Reading a nanobody interface on a Sel1 repeat protein

The surface this nanobody covers is a mostly helical face of its target, a Sel1 repeat family protein from Nitrosomonadales. Hydrophobic side chains lie there among polar and charged ones, and the nanobody reaches them with its binding loops, CDR1, CDR2 and CDR3.

Target sequence, possibly one domain of the protein: MYHNGQGVVSDHAEAVRWWRLAAAQGNVNAQSGLGVMYGNGKGVTRDYVRAHMWFDLGAASGSTDSANNRDLIAKRMTPKQIAEAQRVAAECKNKSFKGCD

Starting nanobody: QVQLQESGGGLVQAGGSLTLSCAVSGLDGFGGGMGWFRQAPGKEREFVAAILRFDGRTYYTDSVKGRFTISRDNAKNTVFLQMNSLKPEDTAVYYCAAMALLDSSGIYNHEGYDYWGQGTQVTVSS

All structures and binding outcomes here are computational estimates, and none has been measured. Residues are numbered sequentially along each chain, without an antibody numbering scheme. Each step edits the nanobody and is compared with the reference, the best design so far.

What happens with Gly32 to Leu in CDR1, Phe54 to Leu in CDR2 and Ser104 to Gln in CDR3? Prediction: the modelled interaction gets weaker. Leu32 settles against the target's Asn68 and Leu72, and Gln104 hydrogen-bonds to its Asp65. However, Leu54 loses contact with that same Leu72, the nanobody shifts, and its Asp28 loses a salt bridge to the target's Lys75. New contacts need not add up to a better interface.

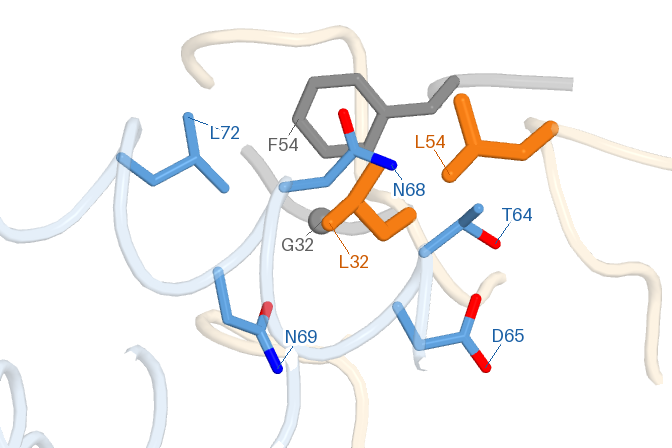
Phe54 to Leu and Gly32 to Leu near the target's Asn68 and Leu72, with old side chains gray, new ones orange and target residues blue. Dashes in these pictures mark polar contacts in a single prediction; the description keeps to bonds found in a majority of the models.

How does Leu102 to Ser, in CDR3, fare alone? Prediction: it scores below the reference. The backbone hydrogen bond to the target's Asn69 survives, but leucine's packing against the target's Asp65 disappears. Serine offers no contact in its place, and a new backbone bond from the nanobody's Ser104 to that aspartate apparently does not compensate.

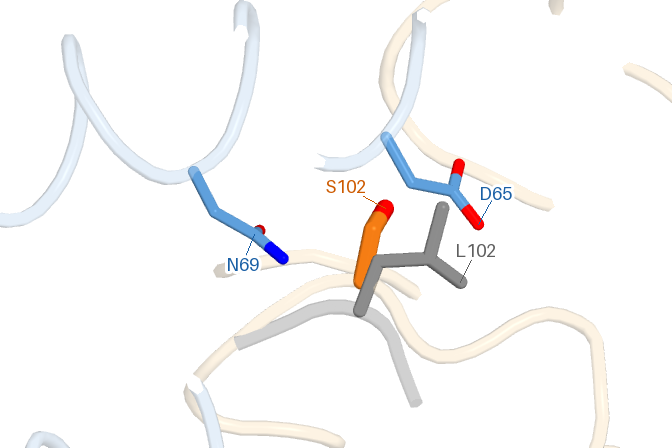
Leu102 to Ser beside the target's Asp65 and Asn69.

What about Arg57 to Lys in CDR2, with Ala100 to Glu and Leu102 to Phe in CDR3? Prediction: the set is tolerated, scoring about level, and the reference stays. Lys57 drops arginine's salt bridge to the target's Asp65, while Glu100 forms one with the target's Arg76. Phe102 repeats leucine's contacts, so the gain and loss may simply cancel.

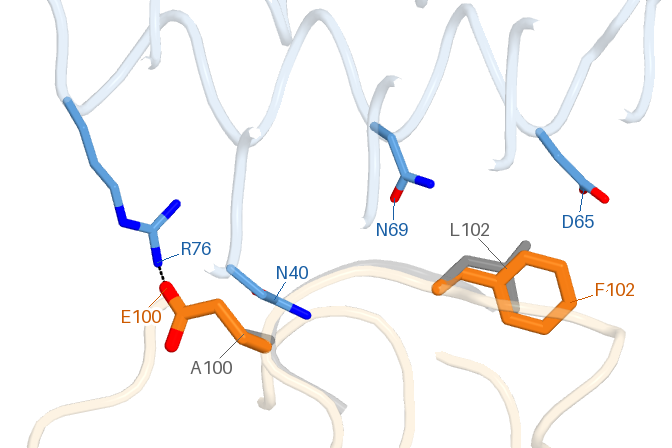
Leu102 to Phe and Ala100 to Glu with the target's Asn40, Asp65, Asn69 and Arg76.

What follows from Asp103 to Tyr, Ser104 to Thr and Ser105 to Pro, all in CDR3? Prediction: binding is stronger, and this design becomes the reference. The old residues hardly reached the target. Now Tyr103 lies against its Trp19, Ser32 and Gly33, Thr104 bonds to its Asp65 through side chain and backbone, and Pro105 rests on its Asn29. The pose moves, costing the salt bridges of the nanobody's Asp28 and Arg57. A broad ring plausibly suits a patch of tryptophan and small residues, though the three edits share the credit.

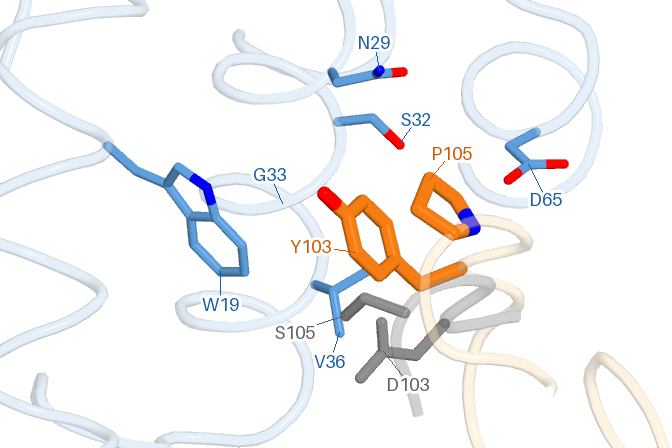
Asp103 to Tyr and Ser105 to Pro among the target's Trp19, Asn29, Ser32 and Gly33.

Where do Asp28 to Ile in CDR1, and Ala100 to Arg and Leu101 to Ser in CDR3, lead? Prediction: the design scores far below the reference, with no reliable placement on the target. Asp28 and Ala100 only grazed the surface, whereas Leu101 nestled among the target's Val36, Gly39, Phe55, Asn69, Leu72 and Ile73. Its loss is the main suspect, but this step cannot separate the edits.

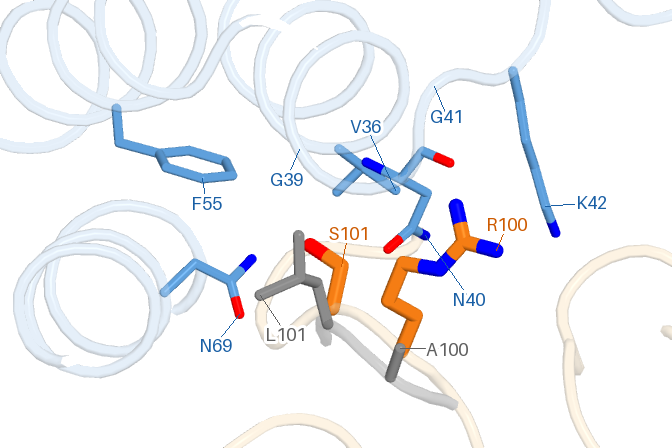
Leu101 to Ser and Ala100 to Arg, laid onto the reference pose near the target's Val36, Gly39, Asn40 and Phe55.

How do Tyr103 to Asn, Thr104 to Tyr and Asp114 to Arg, all in CDR3, compare? Prediction: they are severely damaging, and the binding position becomes uncertain. The edits remove the ring beside the target's Trp19 and the threonine bonded to its Asp65. They also put a positive charge where Asp114 paired with the target's Lys42. Any of these could contribute.

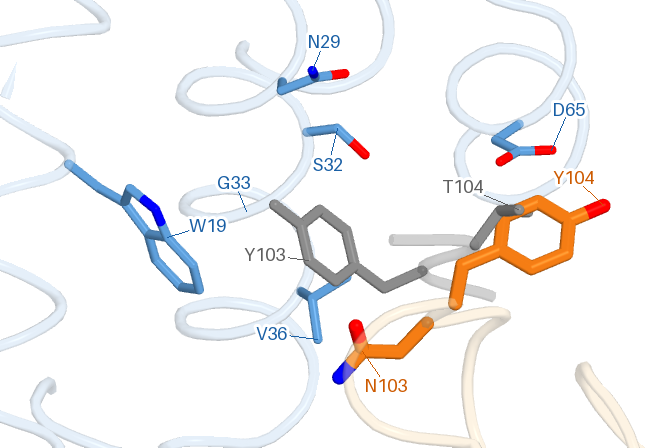
Tyr103 to Asn and Thr104 to Tyr with the target's Trp19, Ser32, Gly33 and Asp65.

What does Leu101 to Ser do by itself? Prediction: binding is much weaker, again without a dependable pose. This edit is therefore enough for a collapse like the earlier one. Serine is probably too short and polar to fill the largely hydrophobic pocket around the target's Phe55, Leu72 and Ile73.

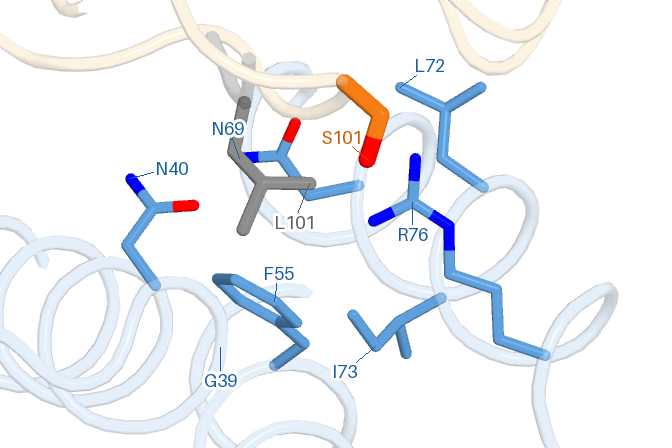
Leu101 to Ser, overlaid on the reference pose by the target's Phe55, Leu72 and Ile73.

What comes of Gly32 to Ser in CDR1, with Leu102 to Phe and Glu111 to Arg in CDR3? Prediction: the modelled interaction weakens. Ser32 only brushes the target, and Phe102 keeps leucine's contacts. Arg111 trades an unfavorable approach to the target's Asp11 for contact with its Ser10. Around the target's Asp65, the nanobody's Arg57 regains its salt bridge, but Asp55 brings a like charge close and Thr104 loses both hydrogen bonds. That rearrangement may outweigh the gains.

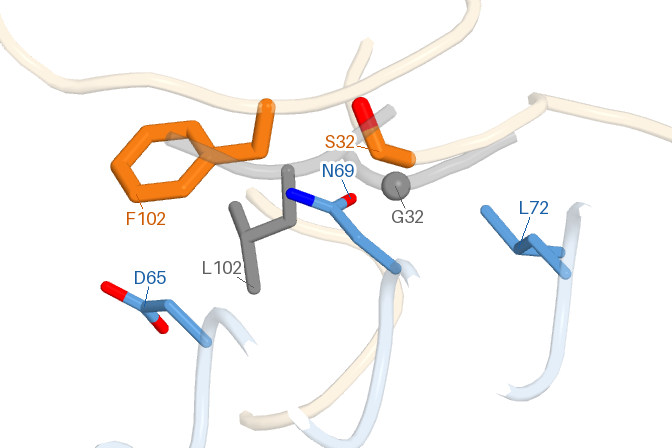
Leu102 to Phe and Gly32 to Ser near the target's Asp65, Asn69 and Leu72.

What is the effect of Phe54 to Ser in CDR2? Prediction: the edit is tolerated, with little change, and the reference is kept. Serine still touches the target's Asn68 but no longer its Leu72. The ring's extra contact seems to contribute little.

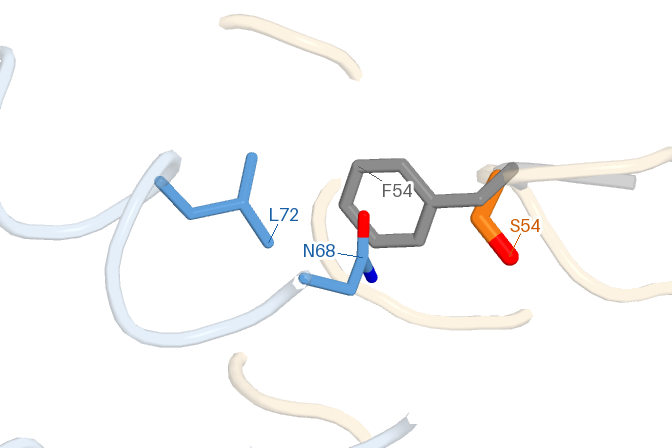
Phe54 to Ser beside the target's Asn68 and Leu72.

And Tyr103 to Thr, alone? Prediction: it scores far below the reference. Threonine touches the target's Val36 instead of covering its Trp19, Ser32 and Gly33. The pose shifts, and the nanobody's Thr104 loses its backbone bond to the target's Asp65. The large ring probably both covers the patch and holds the loop in position.

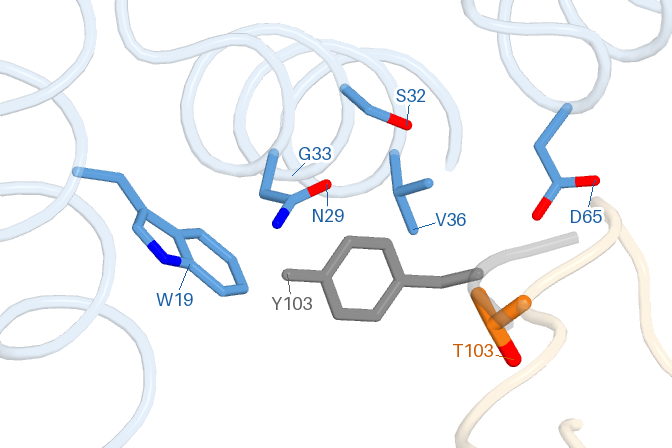
Tyr103 to Thr with the target's Trp19, Ser32, Gly33 and Val36.

How does Leu102 to Ser fare on the current reference? Prediction: it is advantageous and is carried forward. Serine keeps the backbone bond to the target's Asn69 and now adds side-chain hydrogen bonds to that residue and the target's Asp65. The same edit scored lower on the starting design, where these bonds did not form. The remodelled loop presumably places the hydroxyl within reach, so an edit's value depends on its neighbors.

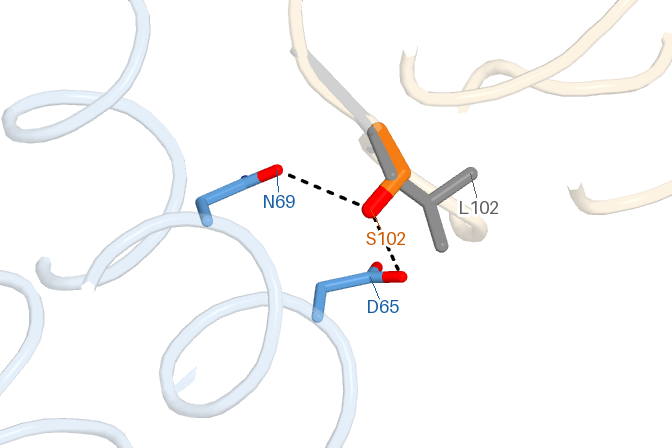
Leu102 to Ser with the target's Asp65 and Asn69.

What results from Phe30 to Ser and Gly33 to Ala in CDR1, with Asp55 to Ser in CDR2? Prediction: the design scores above the reference and replaces it. None of these positions holds a steady contact with the target before or after, so the contacts leave the gain unexplained.

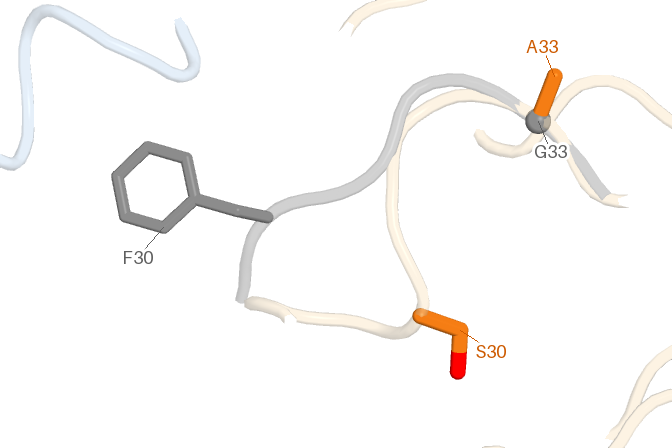
The nanobody's Phe30 to Ser and Gly33 to Ala, with the old binder laid onto the new pose and no target residue near enough to draw.

What do Ser102 to Gly, Thr104 to Tyr and Asp114 to Ser do together? Prediction: binding is far weaker, and no trustworthy pose emerges. Both small hydroxyl side chains that bonded to the target's Asp65 are replaced, as is the partner of its Lys42. The damage cannot be assigned to one edit.

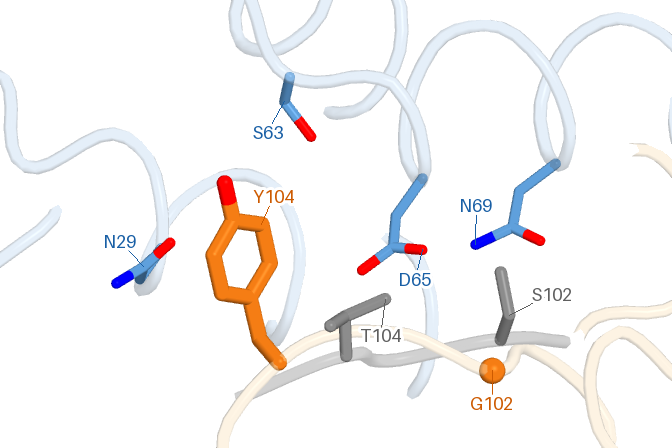
Thr104 to Tyr and Ser102 to Gly, laid onto the reference pose near the target's Asp65 and Asn69.

How about Leu101 to Phe, Ser102 to Ala and Tyr103 to Thr? Prediction: the modelled interaction gets much weaker. Phe101 occupies roughly leucine's pocket, but Ala102 has no hydroxyl for the target's Asp65. Thr103 hardly makes contact, whereas tyrosine had by now also hydrogen-bonded to the backbone of the target's Asn29. The nanobody's Pro105 leaves that asparagine too. Since Thr103 alone scored far lower earlier, phenylalanine cannot be judged here.

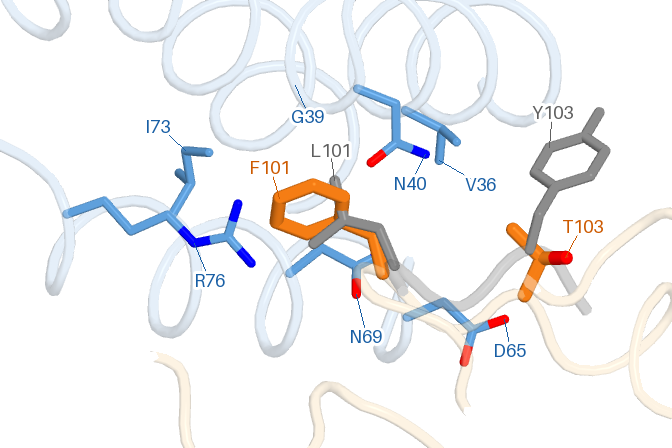
Leu101 to Phe and Tyr103 to Thr near the target's Val36, Gly39, Asn40 and Ile73.

What happens with Ser102 to Phe, Tyr103 to Gln and Thr104 to Tyr? Prediction: the combination is heavily damaging. Phe102 leans on the target's Asp65 without bonding to it, Gln103 reaches only its Val36, and Tyr104 finds no lasting partner. The nanobody shifts and Pro105 loses its contact, suggesting that the loop no longer fits this surface.

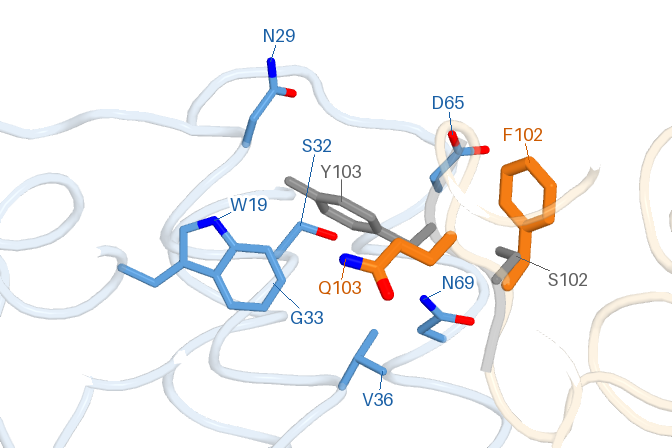
Tyr103 to Gln and Ser102 to Phe with the target's Trp19, Val36, Asp65 and Asn69.

And Ser102 to Phe on its own? Prediction: it scores far below the reference. Packing replaces serine's hydrogen bond to the target's Asp65, and the nanobody's Thr104 loses its backbone bond there. Phenylalanine was tolerated in an earlier set, but there it replaced leucine, which had no side-chain bond to lose. Here it removes one and may also crowd its neighbors.

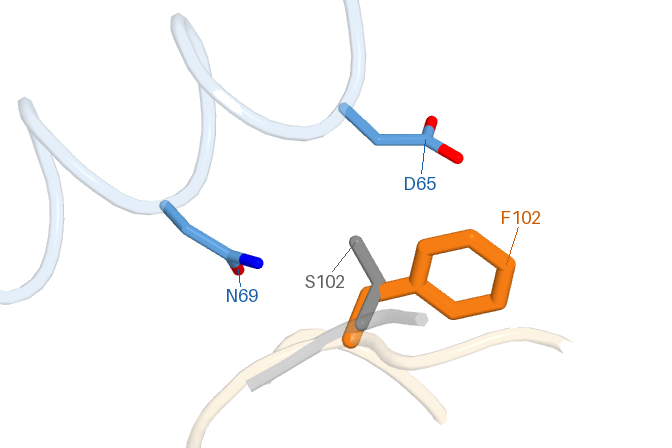
Ser102 to Phe beside the target's Asp65 and Asn69.

What follows from Arg53 to Lys in CDR2, with Ala100 to Ser and Ser102 to Pro in CDR3? Prediction: binding is much weaker. Lys53 avoids arginine's close approach to the target's like-charged Lys75, and Ser100 gains a hydrogen bond to the target's Asn40. Pro102 retains the backbone bond to the target's Asn69 but loses the link to its Asp65. That loss, or proline's rigidity, is a plausible cause, though neither is isolated.

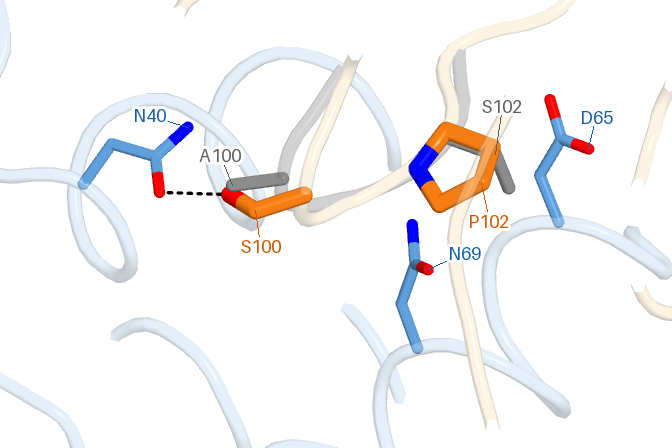
Ser102 to Pro and Ala100 to Ser with the target's Asn40, Asp65 and Asn69.

What does Pro105 to Ser do? Prediction: the modelled interaction gets weaker. Serine hydrogen-bonds to the target's Asn29, against which proline packed. Proline's snug contact, or its stiffening of the loop, appears to be worth more than an exposed hydrogen bond that must compete with water.

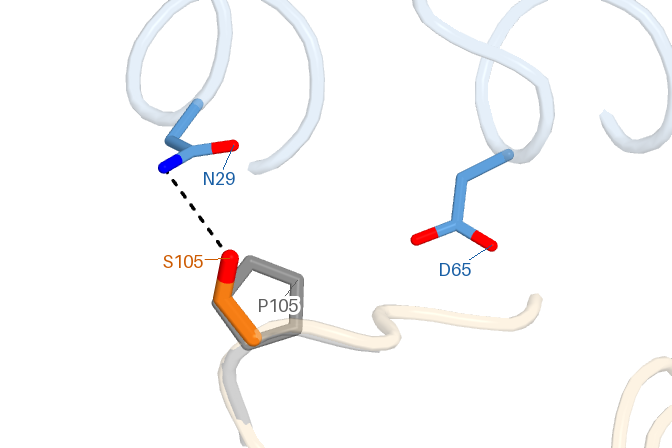
Pro105 to Ser near the target's Asn29 and Asp65.

The best design overall is the standing reference, which scores far above the start and has a confidently modelled interface. It carries Phe30 to Ser, Gly33 to Ala, Asp55 to Ser, Leu102 to Ser, Asp103 to Tyr, Ser104 to Thr and Ser105 to Pro.

Final nanobody: QVQLQESGGGLVQAGGSLTLSCAVSGLDGSGGAMGWFRQAPGKEREFVAAILRFSGRTYYTDSVKGRFTISRDNAKNTVFLQMNSLKPEDTAVYYCAAMALSYTPGIYNHEGYDYWGQGTQVTVSS

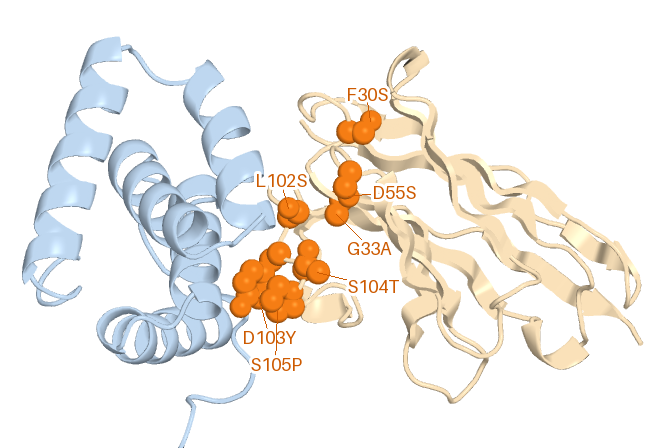
The whole final complex, with the target pale blue, the nanobody pale orange and side chains that differ from the start as orange spheres.

The predictions favor an interface carried by CDR3 positions 101 to 105. They favor a hydrophobic leucine at 101 for the pocket around the target's Phe55, Leu72 and Ile73, and a broad tyrosine ring at 103 over its Trp19, Ser32 and Gly33. Small hydroxyl side chains at 102 and 104 suit the target's Asp65, provided the loop positions them to bond, and proline at 105 suits its Asn29. The nanobody's Asp114 pairs with the target's Lys42, although it is never tested alone, while the ring of the nanobody's Phe54 seems dispensable. The predictions argue against small polar residues at 101 or 103, a bulky ring in place of Ser102, and edits that add peripheral contacts while disrupting the hydrogen bonds to the target's Asp65.